Antibody mutations against a stress-response A/B barrel protein

An arginine sits in a loop at this site on a stress-response A/B barrel domain-containing protein from the unclassified Parcubacteria group. The site also takes in a stretch of helix, loop and strand rich in acidic residues. All structures and changes in binding described here come from computation, not experiment.

Target sequence: MIIHVALFKWRSEAAPATIEKLINDIRGLKNKIPQIVDIYVGENFSKWAKEYTHAVVVTTRSREDLDAYRAHSDHKPIADLCDSLEADSIGFDFES

Starting antibody Fv: VH: DVQLQESGPGLVKPSQSLSLTCTVTGYLITSGRGWNWIRQFPGNKLEWMGYIPRYGDTYYNPSLKSRISITRDTSKNQFFLQLNSVTTEDTATYYCAIRKKDFLYWGQGTLVTVSA VL: DIVLTQSPTIMSVSPGEKVTLTCSASSSPDLMFYYWYQQKPGSSPKVWIYSTSKLASGVPARFSGSGSGTSYSLTISSMEAEDAASYFCLQDYLYQTTFGGGTKLELK

The predicted pose of the binder on its target:
Amino acid sequence: MIIHVALFKWRSEAAPATIEKLINDIRGLKNKIPQIVDIYVGENFSKWAKEYTHAVVVTTRSREDLDAYRAHSDHKPIADLCDSLEADSIGFDFES
Amino acid sequence: DVQLQESGPGLVKPSQSLSLTCTVTGYLITSGRGWNWIRQFPGNKLEWMGYIPRYGDTYYNPSLKSRISITRDTSKNQFFLQLNSVTTEDTATYYCAIRKKDFLYWGQGTLVTVSA
Amino acid sequence: DIVLTQSPTIMSVSPGEKVTLTCSASSSPDLMFYYWYQQKPGSSPKVWIYSTSKLASGVPARFSGSGSGTSYSLTISSMEAEDAASYFCLQDYLYQTTFGGGTKLELK
Repeated sequence: MIIHVALFKWRSEAAPATIEKLINDIRGLKNKIPQIVDIYVGENFSKWAKEYTHAVVVTTRSREDLDAYRAHSDHKPIADLCDSLEADSIGFDFES
Repeated sequence: DVQLQESGPGLVKPSQSLSLTCTVTGYLITSGRGWNWIRQFPGNKLEWMGYIPRYGDTYYNPSLKSRISITRDTSKNQFFLQLNSVTTEDTATYYCAIRKKDFLYWGQGTLVTVSA
Repeated sequence: DIVLTQSPTIMSVSPGEKVTLTCSASSSPDLMFYYWYQQKPGSSPKVWIYSTSKLASGVPARFSGSGSGTSYSLTISSMEAEDAASYFCLQDYLYQTTFGGGTKLELK
């Protein structure tokens, strides 16, 4: 099982409603990308996350399936929107 | 430290094509967000020319859309500008820029003069 | 389609005076981010203020930025000689960046 984690710090002017819509669109990828086993998206409630406010966790069966997820036509515009809205991000992939 | 350097001909004749290279050192362009070309005209007016996102299609300033091409070569850590059918109004200092986190990081700039 | 207007084109200010530079946007849709850049002759533009109000590294505390909607400003609490430069407002919107025409700030 491949575990893909992304943590986001948004640019300070990114509108909360825009971030909320983006987060919901990311959740919706479960129904559009068959390589996703599970997807979890949420807002941080811990004081230990510094300035990172949101996390995305995607699980796939293989590294090949993770690559297919990243290349998927429904994923690409969402990833580019994340890129335009983020001030910083941390990506972390591991096998479990 | 990220550094960007523009290179190419300083003089181009009208109706020909302008071609510039941006060489990036101290940072892999595959890690960056957005590869931009910007120019500054005599009189200091700045114009954004175009942008390559990480995944999507290249987006160009509508005023240039029929004449411009921006491409990249990640194996050389470079990206490129081509501007076709130039006129003397294209005389400007050309900058490349990449977005890293919150900022655009700008090159040193290269003056391109279009004259007969 | 968005136009950033900076006025006046040139501003002359005495040492110690408060300076306010303004930038007006023709519209301000969501996903828009605002910056101020400083440029001195012979140099490339340098980010001075980002995210409307955050000072870039090394910018003196006498500078501040503010704004909302279509109206944005850069303020210098007390003009100093080293502050004489051209100042550009910039906005980005998704895959497009727009610049204001600039204000040249001169020491009187």

HC and LC mark the antibody's heavy and light chains, and residues without a prefix belong to the target. Numbering is sequential along each chain.

1. What do HC D102Y and LC D92A do together? HC D102 grazes R11 and A87, while LC D92 forms a salt bridge with R11. Prediction: binding is essentially unchanged, and the starting design stays. The tyrosine rests against R11 and A87, but the alanine gives up the salt bridge, so gain and loss may cancel.

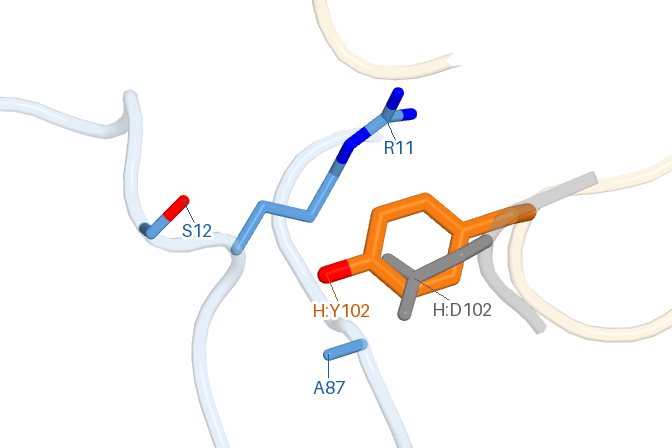
HC D102Y beside R11, S12 and A87, with the old side chain gray, the new one orange and target residues blue. Only one of the repeated predictions is pictured each time, with dashes for its possible hydrogen bonds; the description keeps to bonds found in a majority of the models.

2. How do LC Y34I and LC S51G fare? Both original residues lightly touch E13, and the serine also brushes S12. Prediction: the variant underperforms in silico and is dropped. It has no reliable modelled pose, and the faint original contacts do not explain the loss.

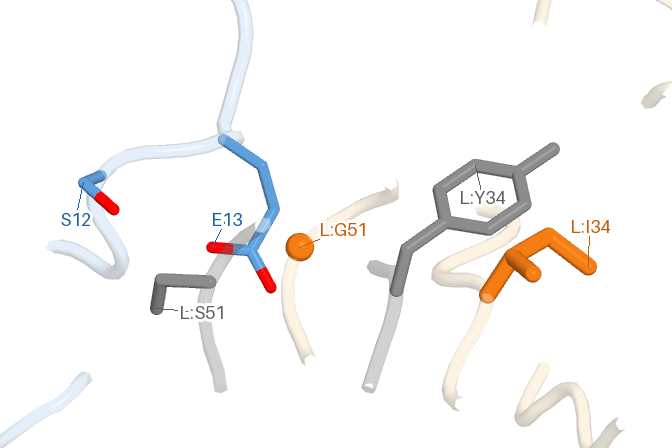
LC S51G and LC Y34I near S12 and E13.

3. What about HC D102L with LC D92E? The HC aspartate skims R11 and A87, and the LC aspartate pairs with R11. Prediction: this is expected to be a stronger binder and becomes the best design so far. Leucine lies against R11 and A87, while glutamate keeps the salt bridge. Adding packing without sacrificing the charge pair probably helps.

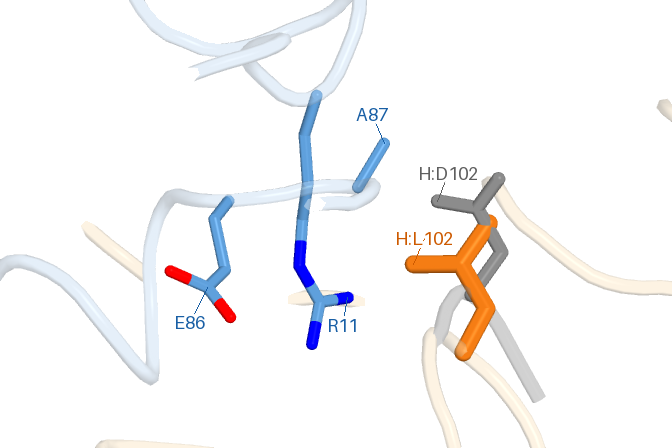
HC D102L with R11, E86 and A87.

4. What follows from HC G56R and HC R99D? The glycine just reaches K76 and D80, and HC R99 lies near the similarly charged R11. Prediction: binding is greatly reduced, and neither mutation is kept. No dependable pose emerges. Arginine may crowd the target helix, or aspartate may be repelled by the site's acids.

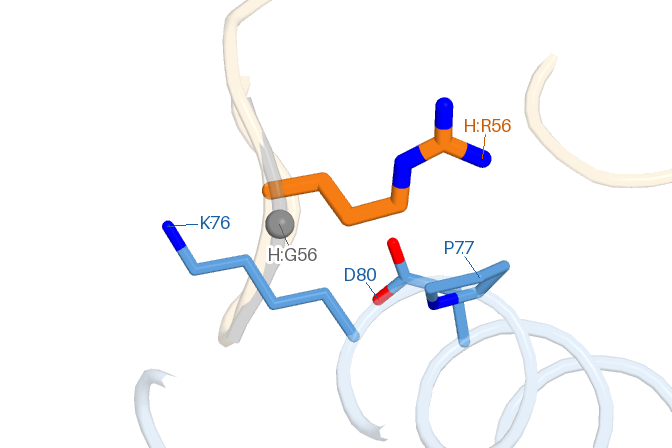
HC G56R with K76, P77 and D80.

5. How do HC R54F and LC F33L compare with the best design so far? HC R54 makes a salt bridge with D83, and LC F33 lies against R11, E13 and L85. Prediction: the variant is inferior by the score and is set aside. Its placement is uncertain, but losing either the charge pair or the broad aromatic face could be responsible.

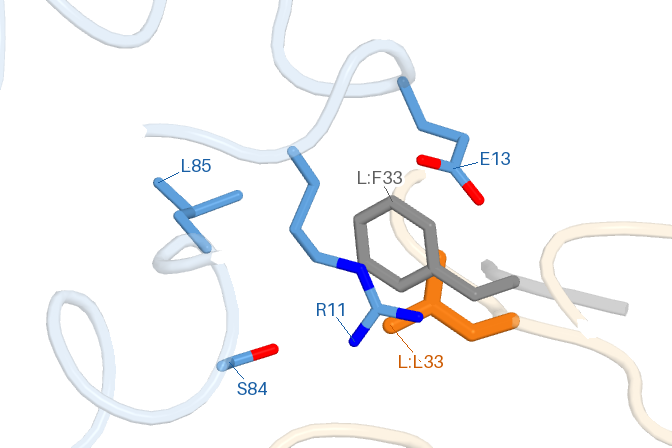
LC F33L among R11, E13, S84 and L85.

6. What happens with HC G56Y, HC R99Y and LC Y35W? HC G56 grazes K76 and D80, HC R99 neighbors R11, and LC Y35 hydrogen-bonds to R11. Prediction: a much weaker binder is expected, so all three are discarded. The model settles on no trustworthy pose, and the bulky rings may simply not fit.

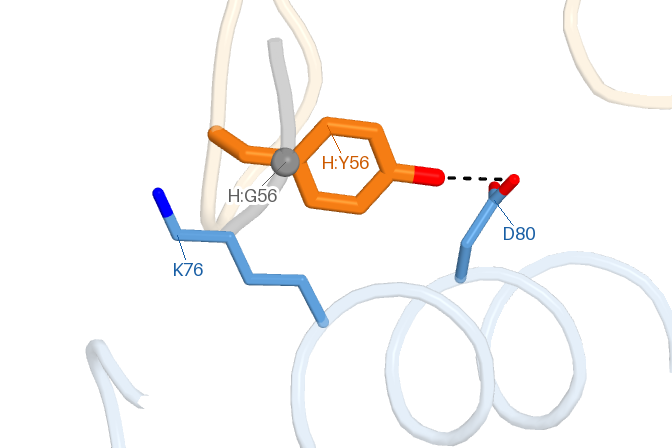
HC G56Y near K76 and D80.

7. What is the effect of HC Y55Q, HC L102N and LC F33I? HC Y55 rests on H75 and A79, HC L102 on R11 and A87, and LC F33 on R11, E13 and L85. Prediction: the variant underperforms badly in silico and is dropped. Its contacts cannot be assigned reliably, though removing two aromatic rings and a leucine plausibly costs packing.

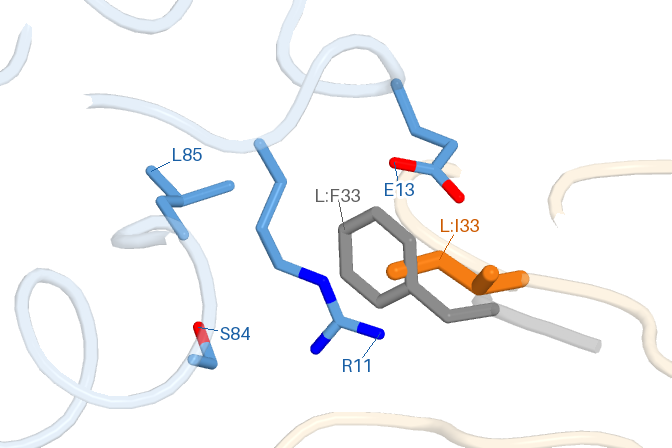
LC F33I among R11, E13, S84 and L85.

8. What comes of HC L102E, LC D30E and LC L31N? HC L102 lies against R11 and A87, LC D30 has no stable contact, and LC L31 brushes T18, L81 and L85. Prediction: binding is greatly improved, and all three carry forward. LC N31 hydrogen-bonds to T18 and the A15 backbone while nestling against T18 and L85. LC E30 reaches A15, and HC E102 preserves the leucine's packing. Replacing loose hydrophobic contact with hydrogen bonds may explain the gain, although no mutation is tested alone.

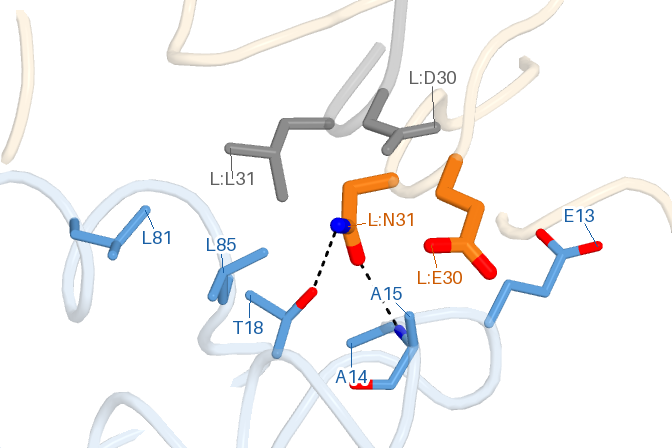
LC L31N and LC D30E near A14, A15, T18 and L85.

9. How does the design respond to HC P53S and LC Y93N? The proline skims D80, and the tyrosine has no lasting target contact. Prediction: the variant is superior by the score and becomes the best design so far. HC S53 hydrogen-bonds to D80, and LC N93 grazes S84. D80 loses its bonds to the HC Y55 and HC G56 backbone and now lies near HC D57. A hydroxyl suits this carboxylate, which may outweigh those shifts.

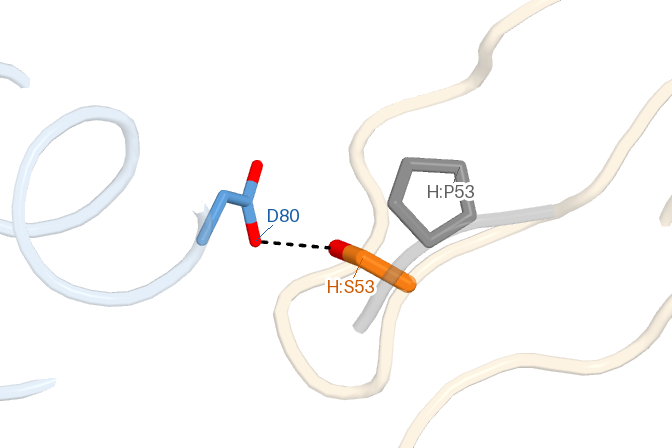
HC P53S beside D80.

10. What do HC K101G and LC L94I change? The lysine forms a salt bridge with D88. The leucine sits against D80, L81 and S84, with a backbone hydrogen bond to S84. Prediction: the pair is expected to impair binding severely and is not kept. Isoleucine retains the packing without the hydrogen bond, while glycine only brushes R11, E86 and A87. Losing the D88 bridge is a likely cause.

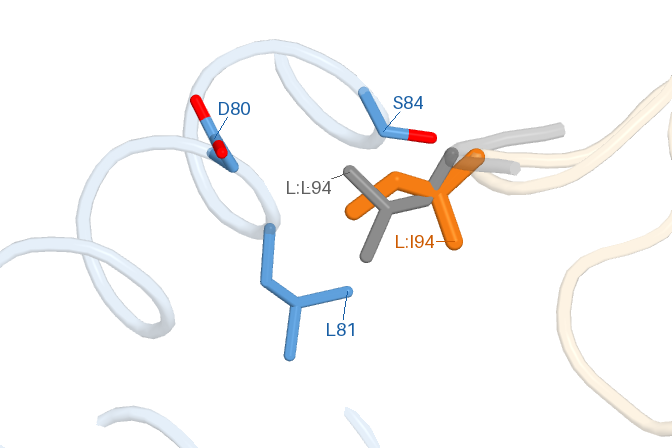
LC L94I with D80, L81 and S84.

11. What if LC L94I comes with HC D57S and LC T97S? LC L94 contacts D80, L81 and S84, HC D57 presses against K76 and the similarly charged D80, and LC T97 has no stable contact. Prediction: the variant outperforms the best design so far in silico and replaces it. HC S57 hydrogen-bonds to D80, plausibly turning repulsion into attraction. LC I94 keeps the packing, and LC S97 stays unengaged. The isoleucine appears tolerable, which points toward HC K101G in variant 10.

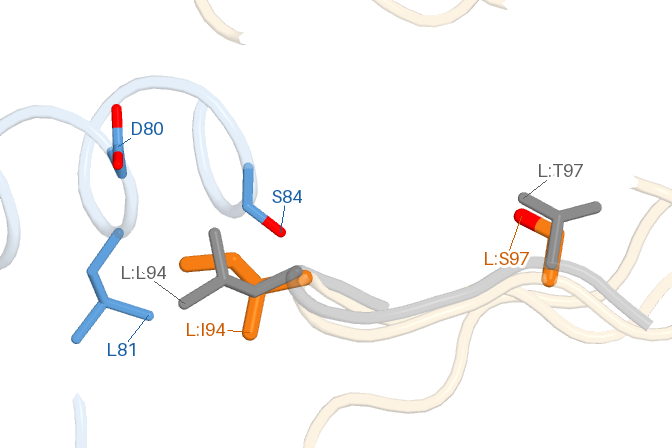
LC L94I and LC T97S, shown with D80, L81 and S84.

12. How does HC K101G fare alongside LC Y34F? The lysine pairs with D88, while the tyrosine makes no persistent contact. Prediction: binding is reduced, and both are discarded. LC F34 gains a backbone hydrogen bond to E13, but the D88 bridge disappears again, strengthening the case for lysine.

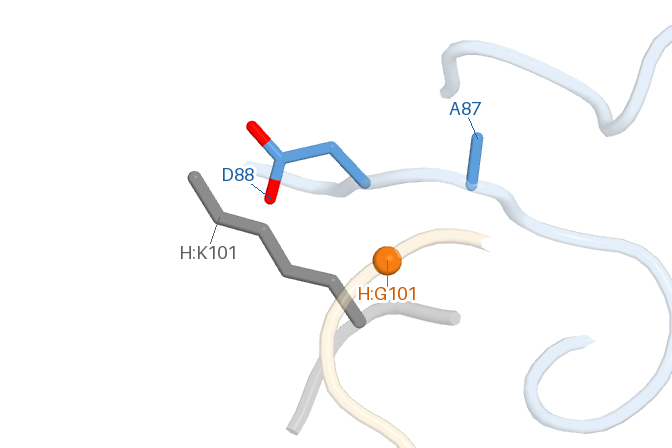
HC K101G near A87 and D88.

13. What results from HC E102P, LC E30F and LC T52K? HC E102 rests on R11 and A87 and by now also forms a salt bridge with R11. LC E30 touches A15, and LC T52 hydrogen-bonds to E13. Prediction: this is expected to be a weaker binder and is dropped. Phenylalanine still meets A15, but proline and lysine hold no stable contacts, suggesting that the lost interactions matter.

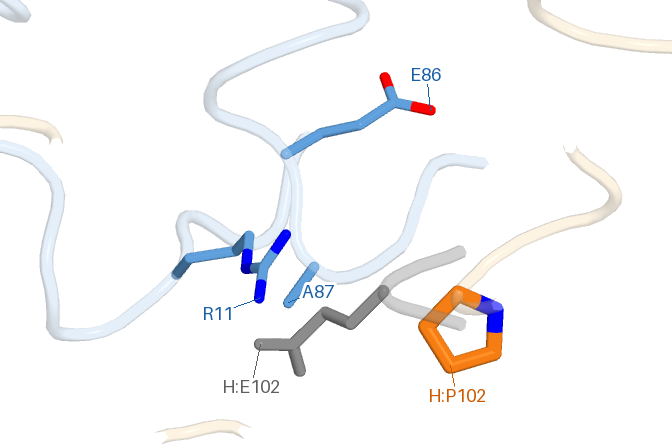
HC E102P with R11, E86 and A87.

14. What about LC N31D with LC E92A? The asparagine hydrogen-bonds to T18 and the A15 backbone and touches L85, while the glutamate pairs with R11. Prediction: binding is about the same, so the best design so far stands. Aspartate preserves the asparagine's contacts, and alanine loses the salt bridge. That bridge may be dispensable, perhaps because HC E102 also pairs with R11.

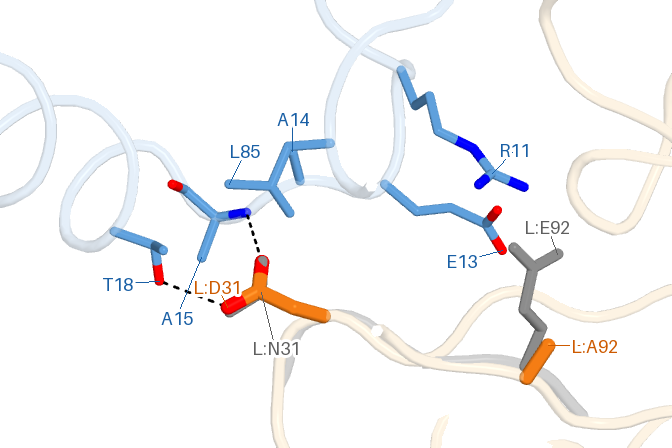
LC N31D and LC E92A with R11, A15, T18 and L85.

15. What do HC R99T and LC N31Q bring? HC R99, though near R11, hydrogen-bonds to the S84 backbone, and LC N31 bonds to A15 and T18. Prediction: the variant is far inferior by the score and is set aside. Threonine makes no lasting contact, and HC R33 loses its bonds to D83 and S89. Glutamine keeps the A15 bond and packs nearby but loses the T18 bond. Either mutation could be responsible.

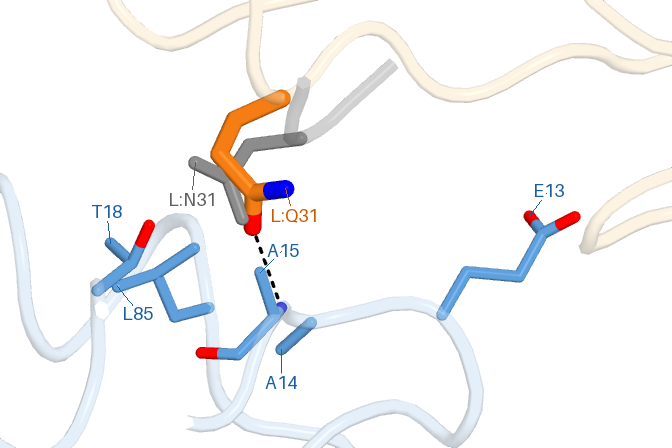
LC N31Q near A14, A15, T18 and L85.

The overall best is variant 11, predicted to bind far better than the start, with a confidently modelled interface. It carries HC P53S, HC D57S, HC D102E, LC D30E, LC L31N, LC D92E, LC Y93N, LC L94I and LC T97S.

Final design: VH: DVQLQESGPGLVKPSQSLSLTCTVTGYLITSGRGWNWIRQFPGNKLEWMGYISRYGSTYYNPSLKSRISITRDTSKNQFFLQLNSVTTEDTATYYCAIRKKEFLYWGQGTLVTVSA VL: DIVLTQSPTIMSVSPGEKVTLTCSASSSPENMFYYWYQQKPGSSPKVWIYSTSKLASGVPARFSGSGSGTSYSLTISSMEAEDAASYFCLQENIYQSTFGGGTKLELK

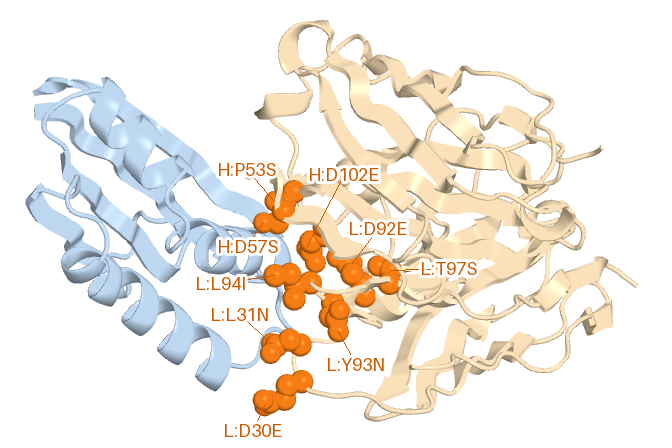
The final complex, with the target pale blue, the antibody pale orange and side chains that differ from the start as orange spheres.

What does this target want from a binder? Because mutations come in groups, preferences at single positions are inferences. Along the acidic stretch, the predictions favor positive charges and hydroxyls: HC R33 at D83 and E86, HC R54 at D83, HC K101 at D88, and HC S53, HC S57 and HC Y59 around D80. Near R11, they favor the aromatic LC F33, a hydrogen bond from LC Y35 and a side chain that packs, such as HC E102, while the charge of LC E92 seems optional. At A15 and T18, they favor a short hydrogen-bonding residue, either LC N31 or LC D31.

The predictions argue against removing HC K101, swapping LC F33 for an aliphatic residue or adding bulk at HC G56. They also favor keeping HC R99 despite its positive neighbor, since every variant that replaces it fares far worse.